The target was a GatB/YqeY domain-containing protein.

Target sequence: MSTPPPSPAGGLKARLQEDLTTALRARDELVLSTLRMVLTAVRTAEVAGTTARELSDDEVLGVLRAEAKKRRESATAFADAGRPERAEREAAEEGVLATYLPAQMDDDALRALVAEEVARAAGAGRTGMGAMGQVMGAVRPRVGQQAEGGRVAAEVRRQLQG

Starting binder sequence: SLKEKLFELLKKSEDELVKLYREYKHLRHLPVEFMQAVREIEFLAKEGDYEEASEVLESFYKNLKKFDPKDPVVKAMIKIYKELSKVIKELIK

In silico complex, binder last:
């Protein structure tokens, strides 16, 4: 049991703060403004309860995803309203946030990877939903954090049922 | 030292902003935005970047001025701004 540390190693929040300071020094208004909005959202979540807390890296990642989604939705709304310069700004902000998100495996790559494992299970005489556990056990380590678990399970189910 | 005074004031300011956020149910985005500005100032001041820290503070204050100075939340934040501005300006000299 270690002593409760004052966060001796940098996490995602610390990296975001460091990059914000770098952007300020470089006069990179796009990155500065974007990261400030994310860190403000993080701080709001940290003070929302009865006691102050720090978000975990997974929680900070969730904030990043939510802020990126907001930018994507805003870009669509501005484009629909005939405001292409505002739409382009929102898309640029989403692009900044995307650099902090884990690279996601595209549908074709996920489908091909699952197909390999489904075929391997079938070659061993395991087909249909009875192979679900075996296929998931083989696929999960290969995708890692590049695909959300529910997304992976849905694709495995689709191929086993097909 | 003056640097130590700034860090003590930054900590005090964050504590006050948390109290404002929890006590008042209007304009709640402002204390949180100021908390983020305080954190940015802290990071910059640790590196001796006092001119950049002043820019962060003044940028927030420019937004704060858009709100009613008689509002108790705004009034409290103006007081925090003035205390921080004074110390940072002395550090820049």
């Amino acid at each position: 049991m270690s002593t409760p540390p004052p966060s001796p190693a940098g996490g995602l929040k610390a990296r975001l703060q460091e990059d914000l300071t770098t952007a300020l020094r470089a006069r990179d208004e796009l990155v500065l403004s974007t990261l400030r909005m994310v860190l403000t959202a993080v701080r709001t979540a940290e003070v929302a309860g009865t006691t102050a807390r720090e978000l975990s890296d997974d929680e900070v990642l969730g904030v990043l995803r939510a802020e990126a989604k907001k930018r994507r939705e805003s870009a669509t709304a501005f484009a629909d309203a005939g405001r292409p310069e505002r739409a382009e700004r929102e898309a640029a902000e989403e692009g900044v946030l995307a650099t902090y998100l884990p690279a996601q495996m595209d549908d074709d790559a996920l489908r091909a990877l699952v197909a390999e494992e489904v075929a391997r299970a079938a070659g061993a005489g395991r087909t249909g939903m009875g192979a679900m556990g075996q296929v998931m056990g083989a696929v999960r380590p290969r995708v890692g954090q590049q695909a959300e678990g529910g997304r992976v399970a849905a694709e495995v189910r689709r191929q086993l049922q097909g | 030292s003056l640097k130590e005074k700034l860090f003590e004031l930054l900590k005090k300011s964050e504590d006050e902003l948390v109290k404002l956020y929890r006590e008042y149910k209007h304009l709640r985005h402002l204390p949180v935005e100021f908390m983020q500005a305080v954190r940015e100032i802290e990071f910059l001041a640790k590196e001796g970047d006092y001119e950049e820290a002043s820019e962060v503070l003044e940028s927030f204050y420019k937004n704060l001025k858009k709100f009613d100075p008689k509002d108790p939340v705004v009034k409290a934040m103006i007081k925090i701004y003035k205390e921080l501005s004074k110390v940072i300006k002395e550090l820049i000299k």

All structures and effects on binding described here were computed predictions, not measurements.

Round 1 tested M35I in the binder's second helix, where Met35 packed against target Arg43. Following this mutation, the binder was predicted to bind far less tightly than the starting design, which served as the current lead. No reliable pose emerged. Isoleucine is shorter and branches near the backbone, so it may have fitted Arg43 less well than flexible methionine.

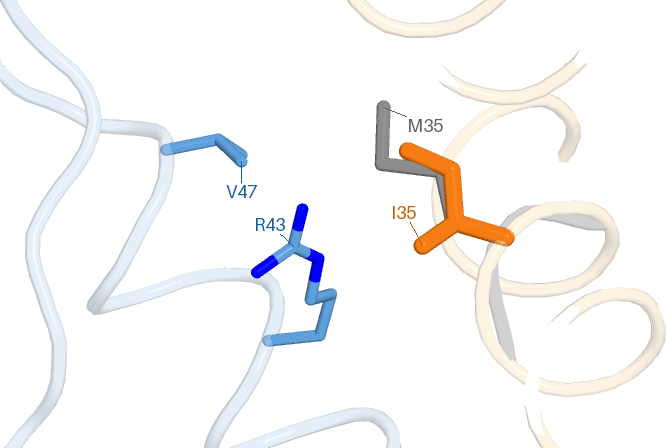
M35I overlaid on the earlier pose near target Arg43 and Val47, with the old side chain gray, the new one orange and target residues blue. Each close-up shows one of several predicted models, with close polar atoms joined by dashes; the text counts only contacts that most of the models share.

Round 2 made E33Q at a helix 2 glutamate that only grazed target Thr40. Introducing it greatly decreased predicted affinity and left the binder's placement uncertain. Glutamine is similar in size but neutral, which suggested that the charge mattered despite the marginal contact.

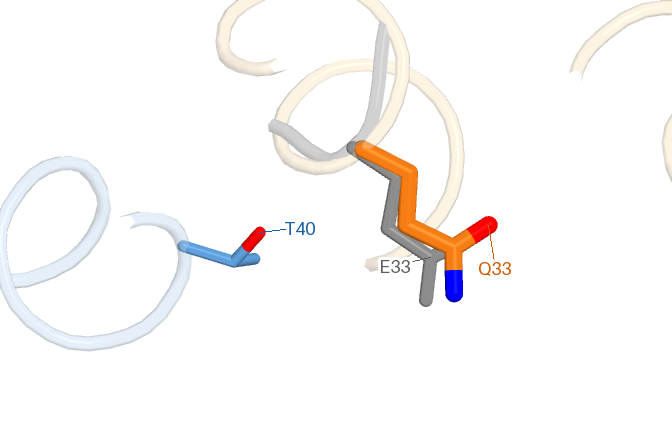
E33Q overlaid on the earlier pose beside target Thr40.

Round 3 tried E33Y at the same glutamate bordering target Thr40. The computational call was that binding was sharply down, again without a dependable pose. Tyrosine also removed the negative charge, and its ring may have been hard to accommodate.

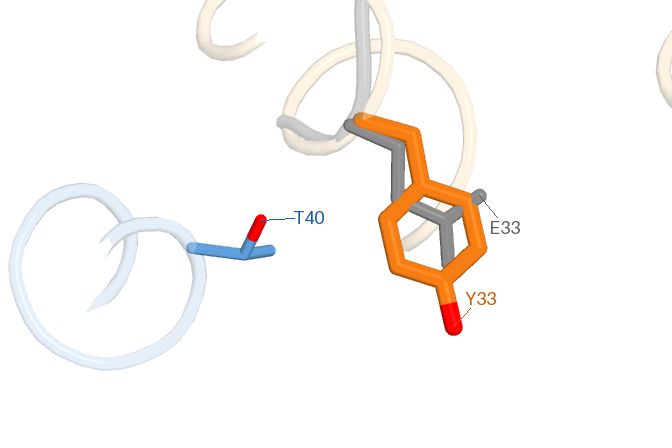
E33Y overlaid on the earlier pose beside target Thr40.

Round 4 tested R22H in helix 1, where binder Arg22 hydrogen-bonded to the backbone of target Gly49 and packed against Thr51. Against the current lead, predicted binding was much weaker, and the complex could not be modelled with confidence. In this design, the shorter histidine may have been unable to replace arginine's contacts with the target loop.

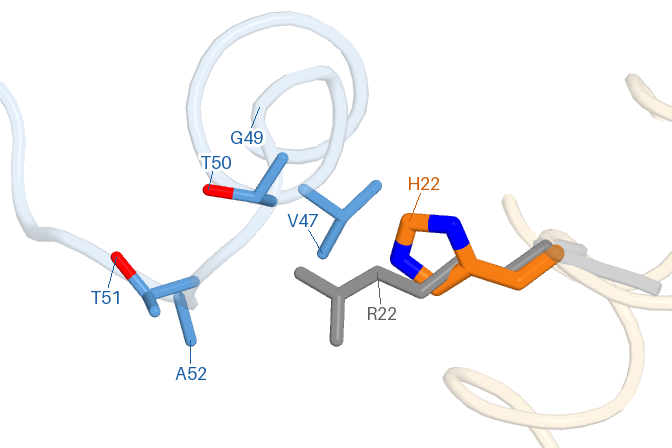
R22H overlaid on the earlier pose near target Val47, Gly49 and Thr51.

Round 5 combined M35R, E40M and L44N in helix 2. Binder Met35 had packed against target Arg43, Glu40 had contacted Leu20 and formed a salt bridge with Arg36, and Leu44 had rested on Thr21 and Leu24. In summary, the set was a major predicted setback, with no credible pose. It put a positive charge beside Arg43, removed a salt-bridging acid and made a hydrophobic contact polar, any of which could have been responsible.

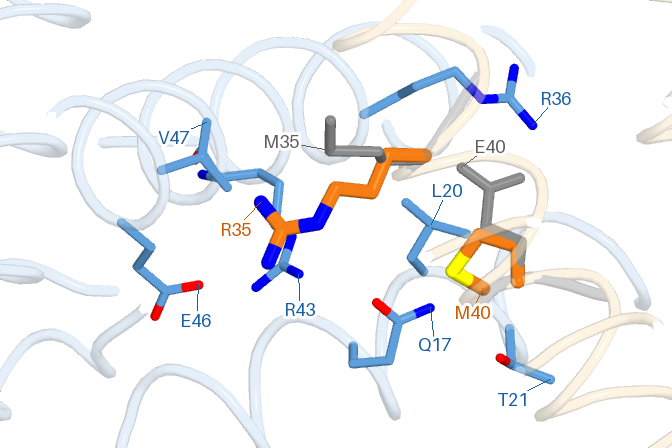
E40M and M35R overlaid on the earlier pose near target Leu20, Arg36 and Arg43.

Round 6 considered V32N, at a helix 2 valine nestled among target Thr40, Arg43 and Thr44. The mutation markedly worsened predicted binding, and the pose was unreliable. A polar amide probably suited this site poorly, since burying it costs hydrogen bonds to water.

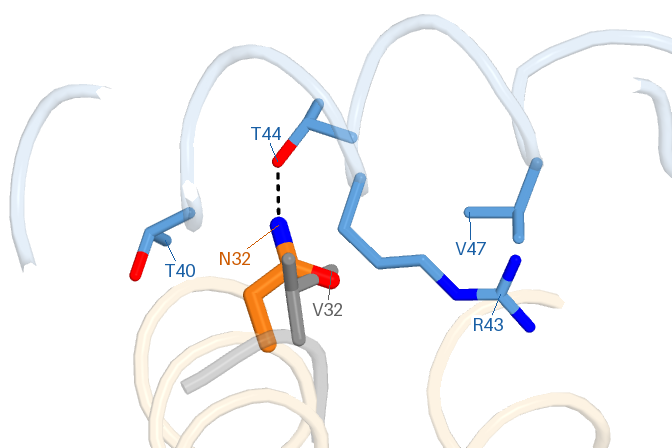
V32N near target Thr40, Arg43 and Thr44.

Round 7 returned to binder Glu33, at the edge of target Thr40, with E33S. Following the mutation, the binder was expected to bind less tightly than the current lead. Ser33 still brushed Thr40, so the contacts did not explain the loss. All three replacements at this position were neutral, consistent with a role for the acid near an arginine-rich target surface.

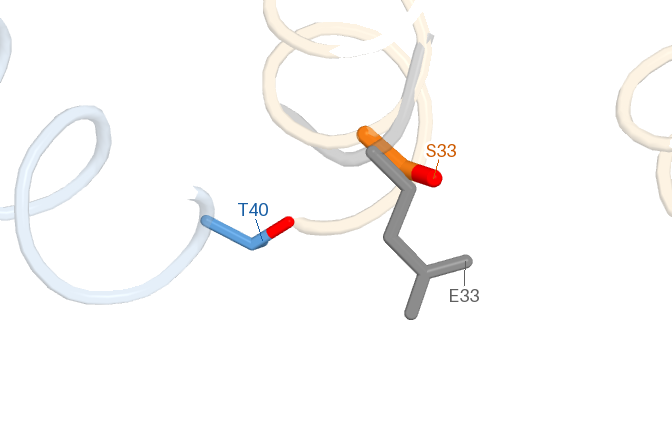
E33S beside target Thr40.

Round 8 made E52R in helix 3, where binder Glu52 packed against target Leu24. Introducing arginine substantially decreased predicted affinity, and no trustworthy pose was found. The charge reversal may have been unfavorable near target Arg25 and Arg27.

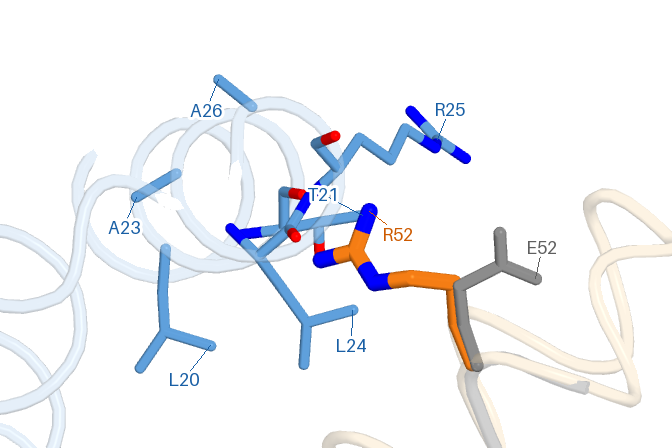
E52R overlaid on the earlier pose near target Leu24 and Arg25.

Round 9 combined R22K, Q36M and E40W. Binder Arg22 had engaged target Gly49 and Thr51, Gln36 had hydrogen-bonded to Gln17 and packed against Leu39, and Glu40 had contacted Leu20 and paired with Arg36. The call was that predicted binding was far down, with the binder's position unresolved. Replacing two polar side chains with hydrophobic ones was a plausible cause, although no mutation was isolated.

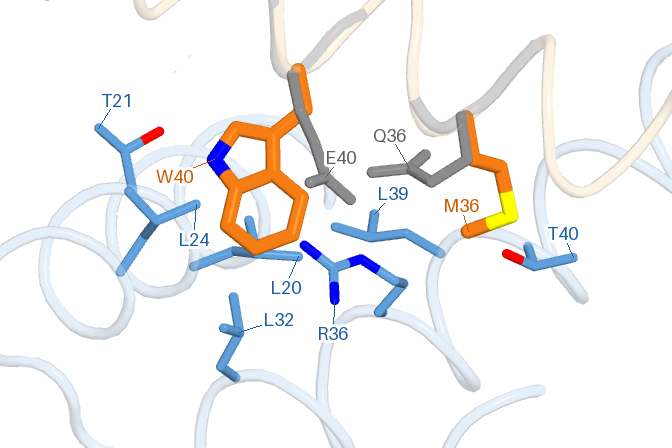
Q36M and E40W overlaid on the earlier pose near target Leu20, Arg36 and Leu39.

Round 10 tested F43H in helix 2, where binder Phe43 lay against target Gln17. Relative to the current lead, modelled binding was far weaker, with no convincing pose. Histidine kept a flat ring but added polarity, which this site may not have tolerated.

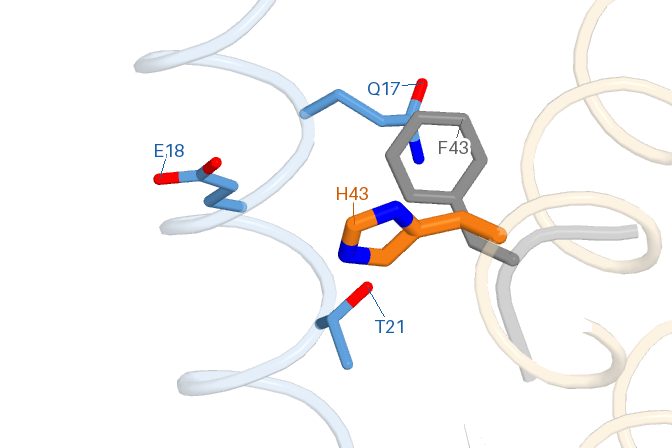
F43H near target Gln17, Glu18 and Thr21.

Round 11 tried F43V at the same phenylalanine on target Gln17. In summary, it was a large predicted improvement, and the variant became the current lead. Val43 still packed against Gln17. Taken with the histidine result, this suggested that a small nonpolar side chain let the helices settle together better than a ring did. In the new model, binder Glu47 formed a salt bridge with target Arg25, and Arg22 also reached the backbone of target Val47.

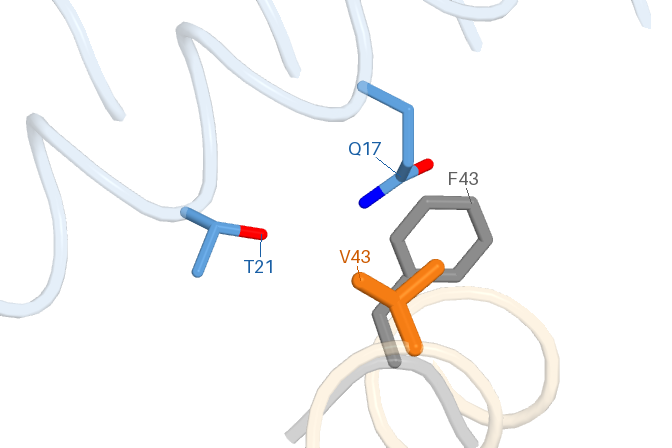
F43V near target Gln17 and Thr21.

Round 12 considered Y21Q, Q36S and E47W on the Val43 background. Binder Tyr21 in helix 1 had packed against target Val47, Gln36 had contacted Gln17 and Leu39, and Glu47 in helix 2 had paired with Arg25. Together the mutations severely worsened predicted binding and gave no reliable pose. Losing aromatic packing, reach at position 36 or the salt bridge could each have contributed.

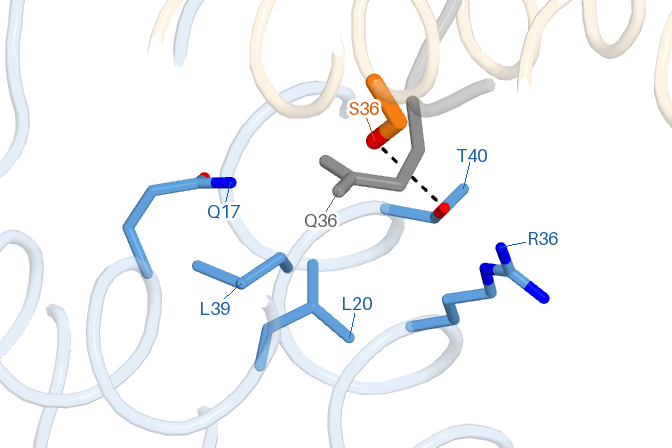
Q36S near target Gln17, Arg36 and Leu39.

Round 13 combined Q36N, L44H and E52P. Binder Gln36 had engaged target Gln17 and Leu39, Leu44 had only skimmed Thr21 and Arg25 in the current lead, and Glu52 had packed against Leu24. Following these mutations, the binder was predicted to bind much less tightly, and its placement was doubtful. Proline may have disrupted helix 3, but the shorter amide and the polar histidine were also possible causes.

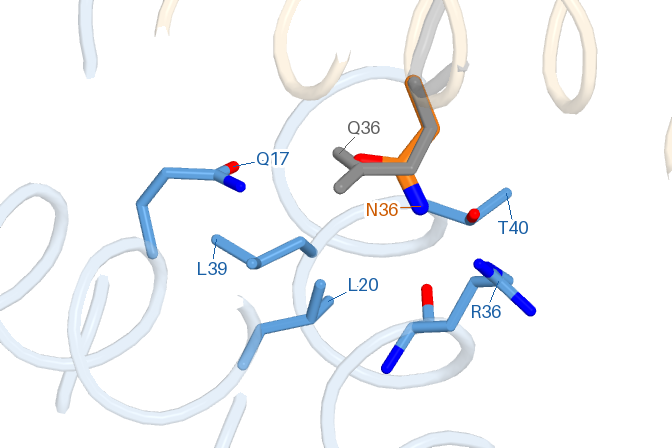
Q36N overlaid on the earlier pose near target Gln17, Arg36 and Leu39.

Round 14 made E14M, R22K and R39N. Binder Glu14 in helix 1 had formed a salt bridge with target Arg43, and Arg22 had hydrogen-bonded to the Val47 and Gly49 backbone while packing against Thr51. Arg39 in helix 2 had made only slight contact with target Gln17. Introducing the three mutations decreased predicted affinity. Met14 merely grazed Arg43, Lys22 kept only the Gly49 bond, and Asn39 gained a hydrogen bond to Gln17. The new bond apparently did not offset the lost salt bridge and loop contacts.

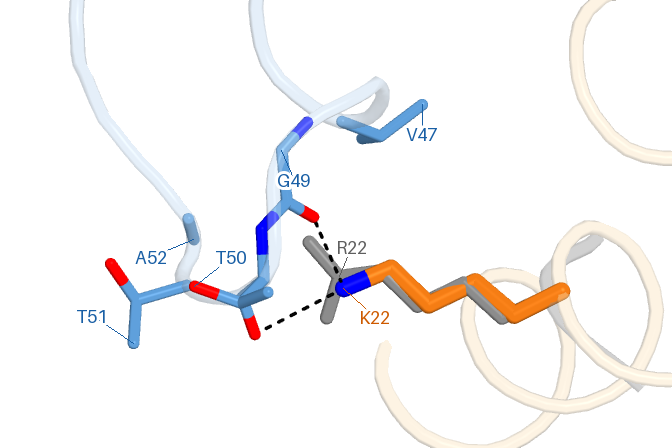
R22K near target Val47, Gly49 and Thr51.

Round 15 tested V18F, R22D and E47Q. Binder Val18 in helix 1 had lightly touched target Arg43 and Val47, Arg22 had held Val47, Gly49 and Thr51, and Glu47 had paired with Arg25. The call was that predicted binding was steeply down. Phe18 packed against target Val47, Thr51 and Ala52, and binder Leu44 gained packing on Thr21. However, Asp22 made no stable target contact, and Gln47 formed a hydrogen bond to Arg25 in place of the salt bridge. These losses may have outweighed the added packing, though the phenylalanine's own effect was unknown.

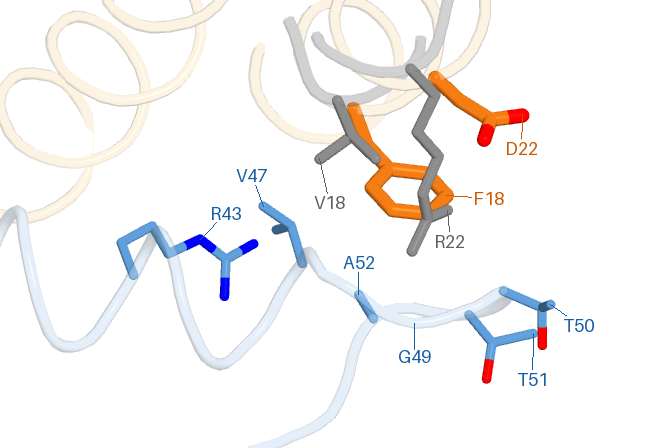
V18F and R22D near target Val47, Gly49, Thr51 and Ala52.

Round 16 combined E14D, R22H and Q36E. Binder Glu14 had paired with target Arg43, Arg22 had contacted Val47, Gly49 and Thr51, and Gln36 had hydrogen-bonded to Gln17 and packed against Leu39. Compared with the current lead, predicted binding was stronger, and all three mutations were carried forward. Asp14 preserved the salt bridge, His22 retained the bond to the Val47 backbone, and Glu36 stayed on Leu39 without the Gln17 bond. Binder Arg39 and Glu40 gained packing on target Gln17 and Arg36, respectively. A more negative binder may have better complemented the target's arginines, but no single mutation could be credited. R22H alone had sharply lowered predicted binding in round 4, so its effect probably depended on Val43 or the accompanying mutations.

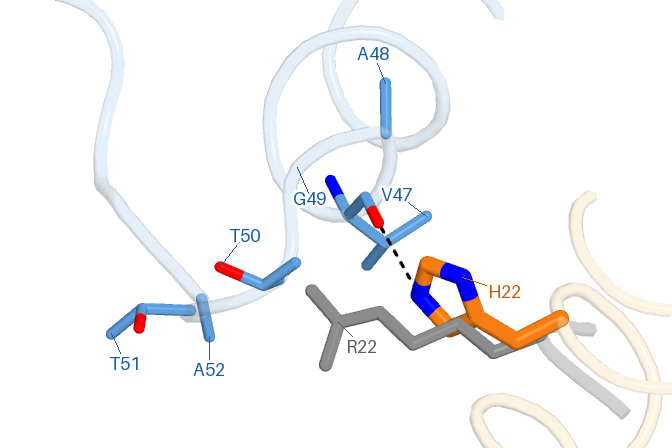
R22H near target Val47, Ala48, Gly49 and Thr51.

The best design overall came from round 16 and carried E14D, R22H, Q36E and F43V. It was predicted to bind far better than the starting design, with a confidently modelled interface.

Final binder sequence: SLKEKLFELLKKSDDELVKLYHEYKHLRHLPVEFMEAVREIEVLAKEGDYEEASEVLESFYKNLKKFDPKDPVVKAMIKIYKELSKVIKELIK

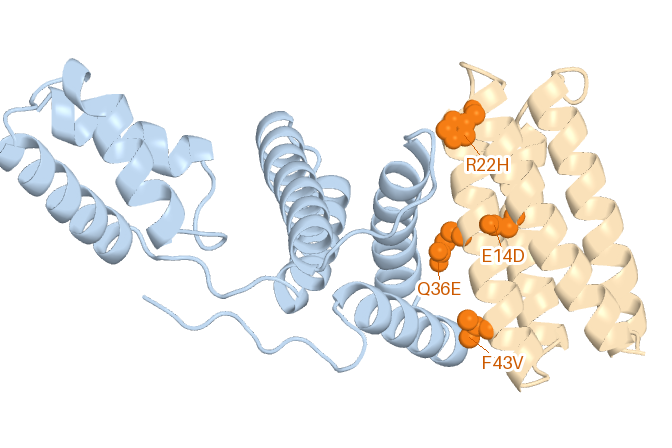
The final complex, with the target pale blue, the binder pale orange and side chains that differ from the start as orange spheres.

Overall, the predictions favored a binder that met the target's arginines with acids. Binder Asp14 paired with Arg43, Glu40 with Arg36, Glu47 and Asp49 with Arg25, and Glu55 with Arg27. Glutamate was also preferred at positions 33 and 52, and was present at 36 in the best design. Hydrophobic packing came from binder Val32 on target Thr40, Arg43 and Thr44, Met35 on Arg43, Tyr21 on Val47 and Leu44 on Leu24. Position 43 favored a small nonpolar side chain over either ring tested. At position 22, the leads all offered a hydrogen-bond donor to the target backbone around Val47 and Gly49, with histidine succeeding only in combination.

The predictions argued against neutralizing or reversing the interface acids, placing a polar residue at position 32, or substituting isoleucine for Met35. Shortening position 36, making positions 21 or 44 more polar, and putting proline in helix 3 also appeared unfavorable, although these were tested only alongside other mutations.